The surface of PigG covered by this antibody Fv consists mostly of loops, with a few helical residues, and mixes acidic side chains with hydrophobic ones. PigG is a probable acyl carrier protein from bacteria.

Target sequence: MLESKLINHIATQFLDGEKDGLDSQTPLFELNIVDSAAIFDLVDFLRQESKVSIGMQEIHPANFATVQSMVALVQRLKAHPEQGGAA

Starting Fv: VH: QVQLVQSGAEVKKPGSSVKVSCKASGYKSKNKSISWVRQAPGQGLEYLGIIILIDGSANYNEKFKGRVTITADKSTSTAYMELSSLRSEDTAVYYCARGHLLSLEGNVTLSVWGQGTMVTVSS VL: DVVMTQSPLSLPVTLGQPASISCRSSQSLLSSNGVNYLYWFQQRPGQSPRRLIYEASNRDSGVPDRFSGSGSGTDFTLKISRVEAEDVGVYYCMQNLHLPPTFGQGTKLEIK

Predicted structure:
């Protein structure tokens, strides 16, 4: 559910609607699909879709490198809400 | 929508060079890449190379290395393909196509194509 | 370079009948991530190529559902379940796993 919504969001925002070649392991920064400014868009999307708190300590490239990384981040923060609290 | 508009047809003599332009519009993505493909009359399709507009890096089909030069002007979102030392067998329609990379290996999309530019090489 | 071989090269079809085009690759197009980097293009007379199918079996937006792609590894098929007059043209497969990207020689579909 989140994975497919995130793929759709990335395709719409950053790939002109094209999804070919985009999967959960696609290296988003290395392929120039997203840049550091795009992290703020992705954080807003994840907060809205998943209702998780994402603090500044979570805002670094490793958590946003792939769709899989972002899904894992959300799963961790849902299981451990205290880790997302330092906005 | 992404649109690719190419420069007009050209007639060239053997030994000269040709430069074809391809203007891209409608891209939202920062990964603006343009690939070039040609088609000789009555023949199939042949890949020439790709350029990434933001940094100007280009990769070529080795078959054409040394004769083809692909450049870009990112301020106008325009790619250029120049083929030198023209021969009669270079007579073809030259296409640009959307080419954002699919992988770190350099795989390309070719999802949207320009209208084509006929280049005729005759003496 | 990877050789892409299409069959048949000429395909006369009666309107409303099915059509099938084969594409064979000299090397496997199945990547380590389970994706087949095989693409189908249509070129109508006097027009630029149009991508129909990406990654072996996915239709691009706006492509009629009478077009379908299948296959894996080295053997791939494009099927048209019911040929219409607008389907006249040349069909190309392309591999995009091994650089450079290479195309099949084309299959000319005509209404007989």
């Amino acid at each position: 559910m989140l994975e497919s919504k995130l793929i759709n969001h990335i395709a719409t925002q950053f790939l002109d609607g094209e999804k070919d070649g985009l999967d959960s392991q696609t290296p988003l920064f290395e392929l120039n699909i997203v840049d550091s400014a795009a992290i703020f868009d992705l954080v807003d999307f994840l907060r809205q879709e998943s209702k998780v708190s994402i603090g500044m300590q979570e805002i670094h490239p490793a958590n946003f490198a792939t769709v899989q990384s972002m899904v894992a981040l959300v799963q961790r923060l849902k299981a451990h809400p205290e880790q997302g609290g330092a906005a | 929508q992404v649109q690719l508009v190419q420069s007009g047809a050209e007639v060239k003599k053997p030994g000269s060079s040709v430069k074809v332009s391809c203007k891209a519009s409608g891209y939202k993505s920062k990964n603006k890449s343009i690939s070039w493909v040609r088609q000789a009359p009555g023949q199939g399709l042949e890949y020439l190379g790709i350029i990434i507009l933001i940094d100007g890096s280009a990769n070529y089909n080795e078959k054409f290395k040394g004769r083809v030069t692909i450049t870009a002007d990112k301020s106008t979102s325009t790619a250029y393909m120049e083929l030198s030392s023209l021969r009669s067998e270079d007579t073809a329609v030259y296409y640009c196509a959307r080419g954002h990379l699919l992988s770190l290996e350099g795989n390309v999309t070719l999802s949207v194509w320009g209208q084509g530019t006929m280049v005729t090489v005759s003496s | 370079d990877v050789v892409m071989t299409q069959s048949p090269l000429s395909l006369p079809v009666t309107l409303g009948q099915p059509a099938s085009i084969s594409c064979r690759s000299s090397q496997s197009l199945l990547s380590s991530n389970g994706v087949n980097y095989l693409y189908w293009f249509q070129q109508r007379p006097g027009q630029s190529p149009r991508r129909l199918i990406y990654e072996a079996s996915n239709r691009d937006s706006g492509v009629p559902d009478r077009f379908s792609g299948s296959g894996s590894g080295t053997d791939f098929t494009l099927k048209i379940s019911r040929v219409e007059a607008e389907d006249v043209g040349v069909y190309y497969c392309m591999q995009n796993l091994h650089l450079p990207p290479t195309f099949g020689q084309g299959t000319k579909l005509e209404i007989k």

All structures and binding outcomes described here were computed, and none was measured. Numbering is sequential along each chain. Antibody residues are marked heavy or light, and unmarked residues belong to PigG.

In the starting model, heavy Arg98 formed salt bridges with Asp16 and Glu18, light Arg51 with Asp20, and heavy Lys30 with Asp35. Heavy Asn31 hydrogen-bonded to the Leu31 backbone. Each design was compared with the reference, the best design up to that point.

As a result of heavy R98N/light Y54K, predicted affinity decreased. The substitutions removed the CDR-H3 arginine that paired with Asp16 and Glu18, along with a framework tyrosine resting on Asp20. The complex could not be modelled reliably, so the new contacts were unknown.

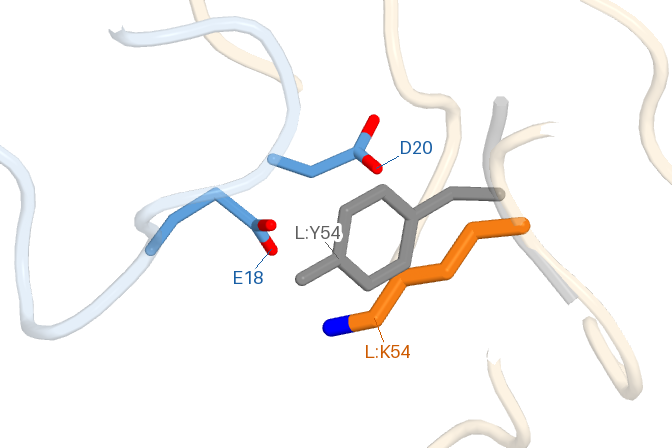
Light Y54K is shown with Glu18 and Asp20, with the old side chain gray, the new one orange and target residues blue. Here and below, any dashes link polar atoms that lie close in one sampled model; a bond that most other predictions lack is treated as absent in the text.

For the heavy L104I/light Y37R variant, computed affinity rose. In CDR-L1, light Tyr37 had made no consistent contact, whereas arginine formed a salt bridge with Asp20. Light Tyr39 also gained a hydrogen bond to that aspartate. In CDR-H3, heavy Ile104 only grazed Glu30 and Leu31, where leucine had packed, so the new charge pair was the likelier source of the gain. This design became the reference.

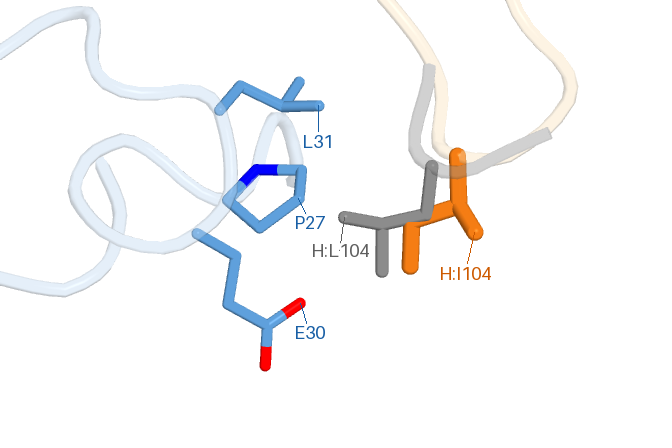
Heavy L104I is shown with Pro27, Glu30 and Leu31.

Next, heavy K30Q/L102N was examined, and predicted binding was essentially unaffected. In CDR-H1, heavy Gln30 replaced the salt bridge to Asp35 with a hydrogen bond. In CDR-H3, heavy Asn102 gave up the leucine's packing on Asp20 and Gly21 and merely brushed Leu31. The contacts did not explain why these losses were tolerated, and neither substitution was kept.

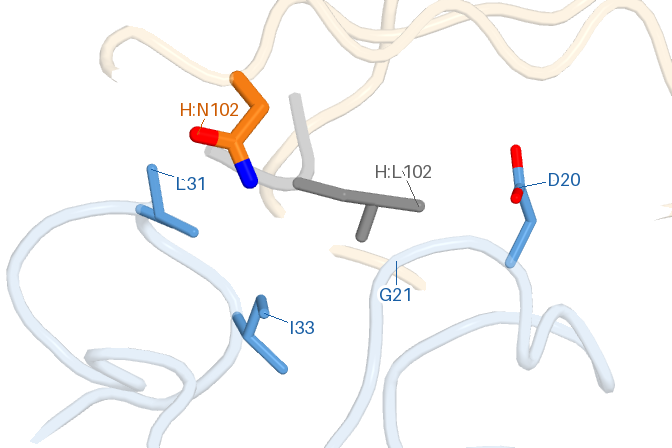
Heavy L102N is shown with Asp20, Gly21, Leu31 and Ile33.

Against the reference, heavy I104W/light N33K kept expected affinity near baseline. The tryptophan found no lasting contact, while the CDR-L1 lysine turned a faint contact with Asp23 into a salt bridge. An added charge pair thus did not guarantee a gain, and the reference stood.

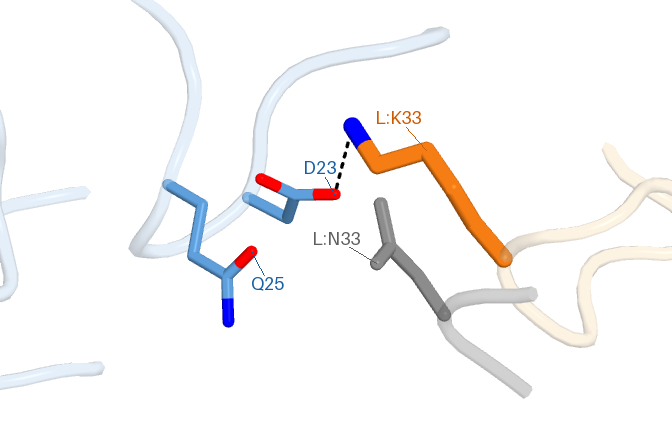
Light N33K is shown with Asp23 and Gln25.

As a result of heavy H100F/L102M, modelled affinity increased. Heavy Phe100 retained the histidine's packing on Leu15 and Glu18 and extended it to Asp16. Heavy Met102 lay against Leu15, Glu18 and Gly21, where leucine had met Asp20 and Gly21. A nonpolar ring and a flexible thioether side chain plausibly covered Leu15 better, and heavy Ile104 now settled onto Pro27 and Leu31. Both CDR-H3 substitutions were carried forward.

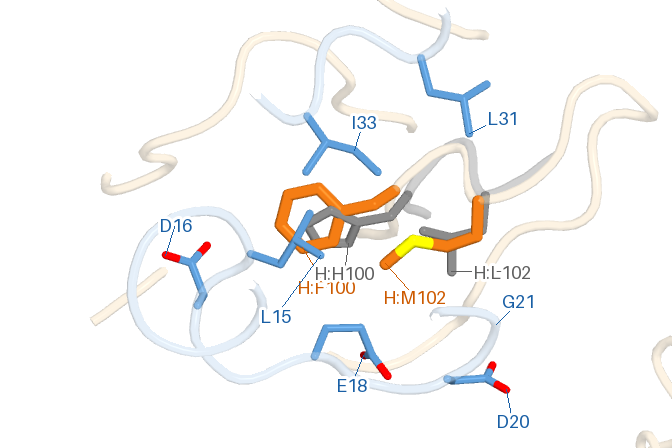
Heavy H100F/L102M is shown with target residues including Leu15, Asp16, Glu18 and Gly21.

For heavy N31V/S103L, predicted affinity fell relative to the new reference. Heavy Asn31 in CDR-H1 had hydrogen-bonded to the Leu31 backbone and packed against Leu31 and Asn32. Valine, which has no side-chain donor, held none of these contacts. Heavy Leu103 in CDR-H3 also lost the serine's slight touch on Leu31.

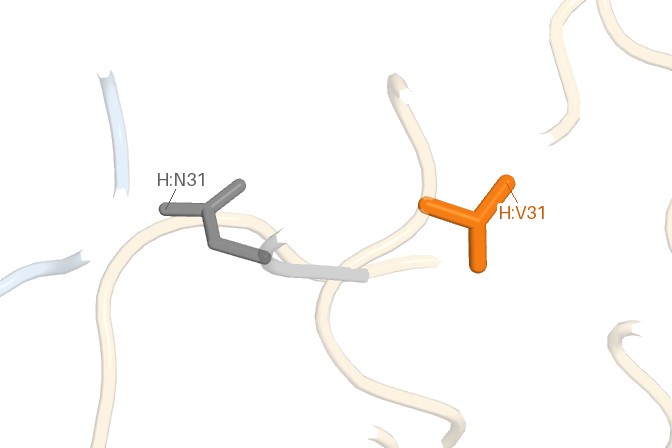
Heavy N31V is shown with the old binder superposed on the new pose and no target residue near enough to draw.

When heavy N31R/light R37K was examined, computed binding was diminished. Heavy Arg31 preserved the backbone hydrogen bond but no longer packed against Leu31. Light Lys37 lost the salt bridge to Asp20 despite keeping its charge, suggesting that arginine's reach or its broad guanidinium group mattered there.

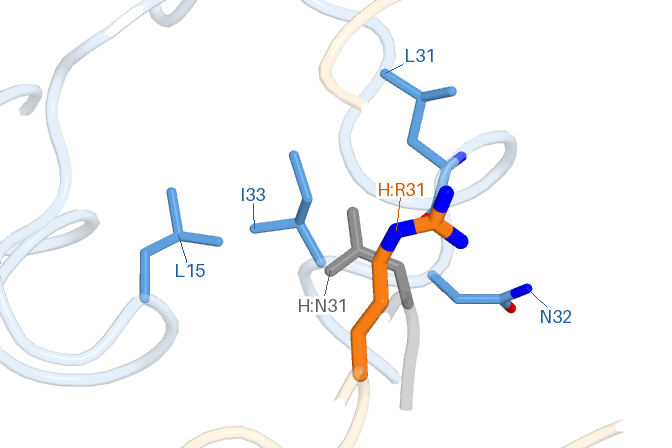
Heavy N31R is shown with Leu15, Leu31, Asn32 and Ile33.

With the reference as the baseline, light Y39R/Y54K lowered predicted affinity. Light Arg39 in CDR-L1 made a salt bridge to Asp20 in place of the tyrosine's hydrogen bond and packing, but light Arg37 switched from Asp20 to Asp23. Light Lys54 stayed against Asp20 and lost Lys19. The cations may have competed for one carboxylate.

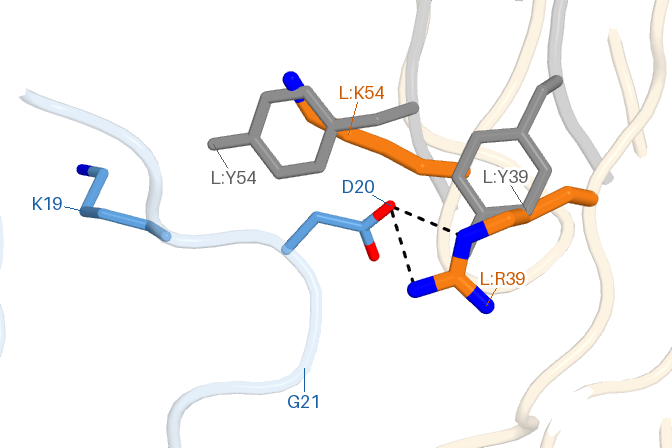
Light Y39R/Y54K is shown with Lys19, Asp20 and Gly21.

Following heavy M102F/T109V, expected affinity decreased sharply. Heavy Phe102 left Leu15 and Glu18 for a broader patch that included Leu22, Leu31 and Ile33, while heavy Asn31 and heavy Ile54 lost their packing on Asn32. Heavy Val109 in CDR-H3 met Glu18 and Asp20 as threonine had, but offered these acids no hydroxyl. Either the rigid ring or the lost polarity could have been responsible.

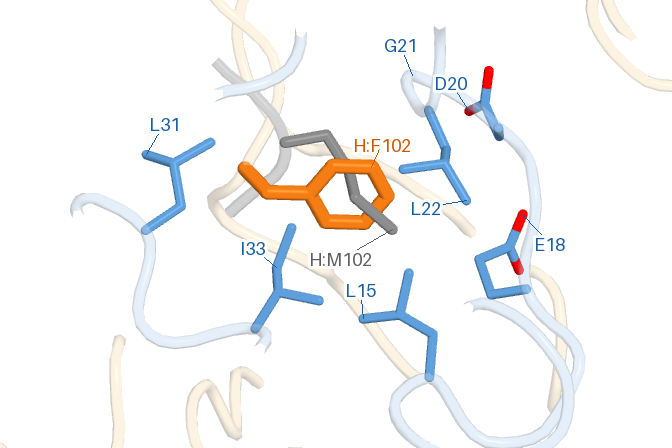
Heavy M102F is shown with target residues including Leu15, Leu22, Leu31 and Ile33.

For heavy S103L/light N33W, modelled affinity fell steeply. The leucine now packed against Leu31, and the tryptophan skimmed Asp23 much as asparagine had. These local contacts did not explain so large a decline, although packing around Asn32 was again lost.

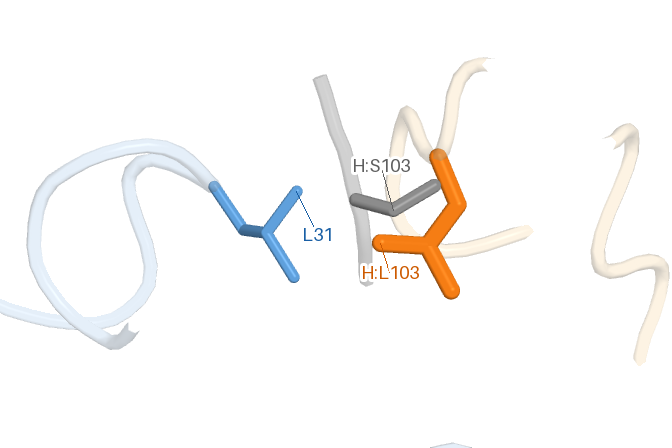
Heavy S103L is shown with Leu31, with the old binder superposed on the new pose.

Heavy K28W/light E55R was then examined, and it diminished predicted binding. The CDR-H1 tryptophan lost the lysine's glancing contacts with Thr12, Gln13 and Asp16. In CDR-L2, light Glu55 had sat close to the like-charged Asp20, and arginine converted that repulsion into a salt bridge. However, the hydrogen bond to the Gly21 backbone disappeared, as did the bridge from light Arg37 to Asp20, perhaps outweighing the benefit.

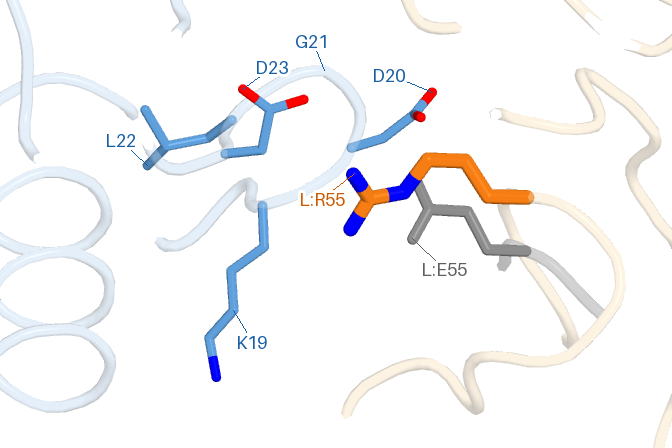
Light E55R is shown with the stretch from Lys19 to Asp23.

Relative to the reference, heavy N31E/light Y54R greatly lowered computed affinity. Glutamate, unable to donate as an amide does, lost the hydrogen bond to the Leu31 backbone and brought negative charge toward an acidic target. Light Arg54 retained the tyrosine's contacts with Lys19 and Asp20, which made the glutamate the more likely cause.

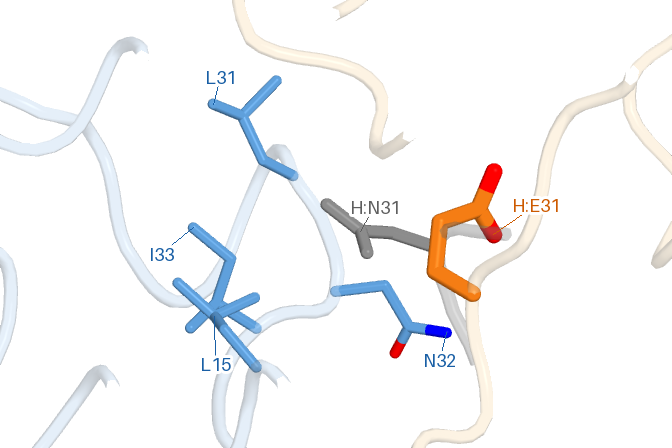
Heavy N31E is shown with Leu15, Leu31, Asn32 and Ile33.

As a result of heavy N31Q/light R37N, predicted affinity decreased. Heavy Gln31 kept the hydrogen bond to Leu31 and added a main-chain one with Asn32. The short, neutral light Asn37 no longer engaged the target, so the missing Asp20 salt bridge offered the simpler explanation.

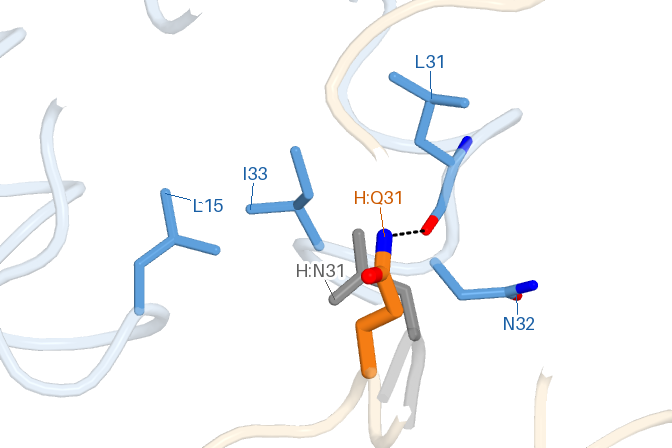
Heavy N31Q is shown with Leu15, Leu31, Asn32 and Ile33.

For heavy R98K/light Y54D, expected affinity fell far below that of the reference. Heavy Arg98 had paired with Asp16, and light Tyr54 had lain against Lys19 and Asp20. No trustworthy pose emerged, so repulsion between the new aspartate and Asp20 remained a conjecture.

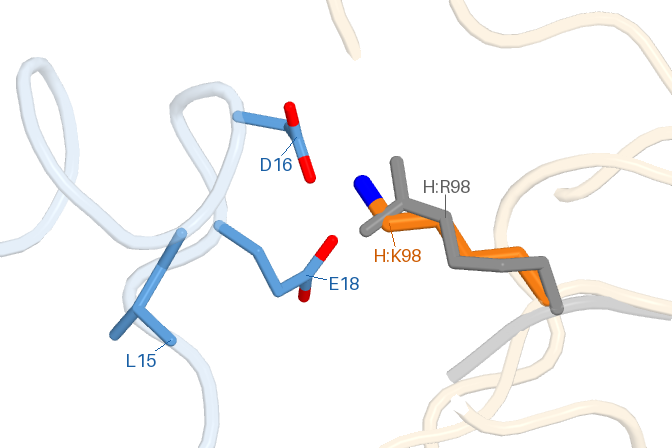
Heavy R98K is shown with Leu15, Asp16 and Glu18.

When heavy K30R/light R37T was examined, modelled binding was diminished. Heavy Lys30 had only brushed Asn32 in the reference, whereas arginine hydrogen-bonded to it and paired with Asp35. These gains apparently failed to offset the loss of the Asp20 salt bridge, as light Thr37 made no stable contact.

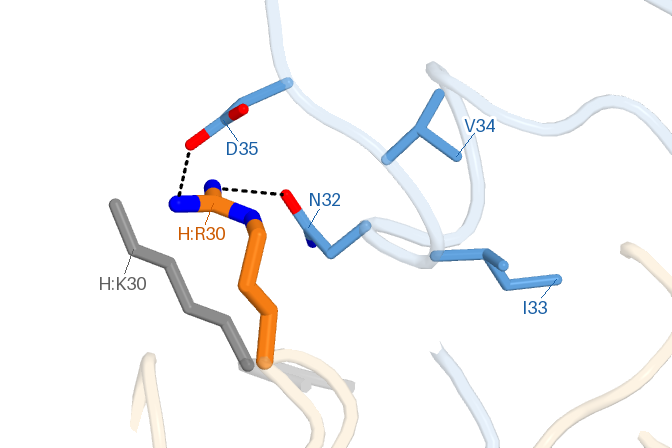
Heavy K30R is shown with Asn32, Ile33, Val34 and Asp35.

Against the same baseline, heavy R98K/light Y39R lowered predicted affinity. The lysine preserved the salt bridge to Asp16. Light Arg39 once more paired with Asp20 while light Arg37 let go of it, supporting the idea that these arginines competed.

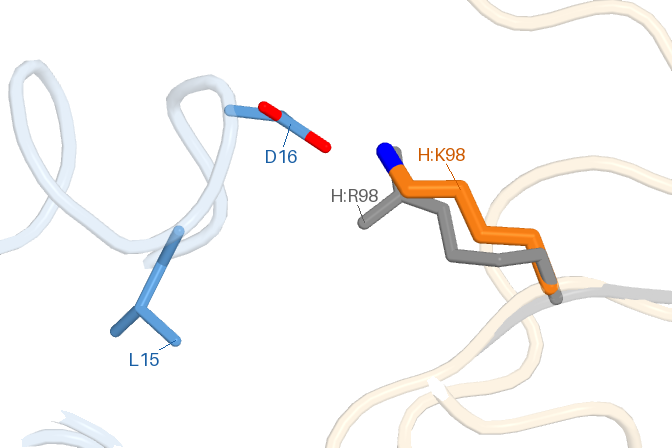
Heavy R98K is shown with Leu15 and Asp16.

As a result of heavy I104L/N107L, computed affinity increased. The restored heavy Leu104 added Glu30 to the isoleucine's packing on Pro27 and Leu31. Heavy Leu107, also in CDR-H3, just reached Gly21, where asparagine had made no persistent contact. Heavy Met102 exchanged Glu18 for Leu22 and Ile33, suggesting a better fit of the loop to the hydrophobic patch. Both substitutions were kept.

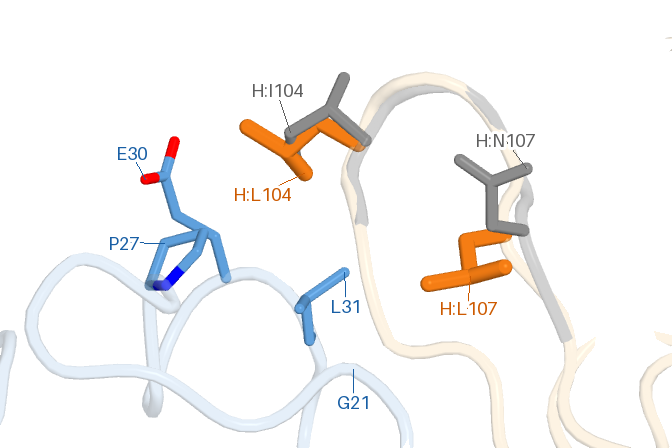
Heavy I104L/N107L is shown with Gly21, Pro27, Glu30 and Leu31.

This last design was the best overall, differing from the start by heavy H100F/L102M/N107L and light Y37R. It was predicted to bind far better than the starting Fv, with moderate confidence in the modelled interface.

Final Fv: VH: QVQLVQSGAEVKKPGSSVKVSCKASGYKSKNKSISWVRQAPGQGLEYLGIIILIDGSANYNEKFKGRVTITADKSTSTAYMELSSLRSEDTAVYYCARGFLMSLEGLVTLSVWGQGTMVTVSS VL: DVVMTQSPLSLPVTLGQPASISCRSSQSLLSSNGVNRLYWFQQRPGQSPRRLIYEASNRDSGVPDRFSGSGSGTDFTLKISRVEAEDVGVYYCMQNLHLPPTFGQGTKLEIK

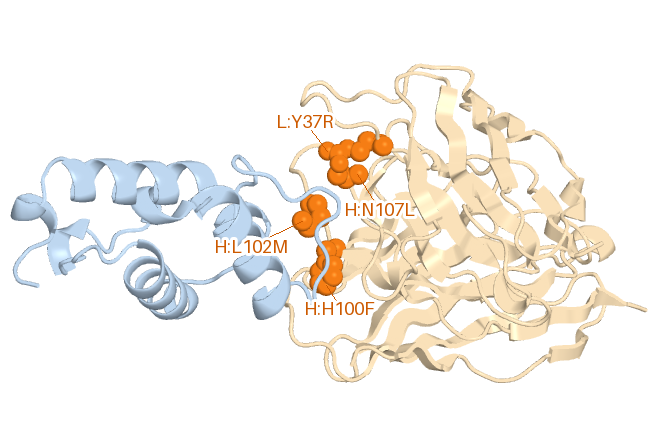
The final complex is shown with PigG pale blue, the Fv pale orange and the side chains that differ from the start as orange spheres.

Because substitutions came in pairs, the preferences of single positions were inferred. On the hydrophobic patch, the predictions favored a nonpolar CDR-H3, with heavy Phe100 over Leu15, flexible heavy Met102 among Leu15, Leu22 and Ile33, and heavy Leu104 against Pro27 and Leu31, accompanied by heavy Leu107. On the acidic loop, they favored heavy Arg98 at Asp16 and light Arg37 at Asp20, supported by light Arg51, Tyr39 and Tyr54. At the Leu31 backbone, they favored the compact, neutral donor heavy Asn31.

Designs fared worse in the predictions when they shortened light Arg37, replaced heavy Asn31, heavy Arg98 or light Tyr54, or carried heavy S103L or M102F/T109V. Further cations crowded around Asp20 were also disfavored, probably because this acidic surface rewarded the placement of positive charge more than its quantity.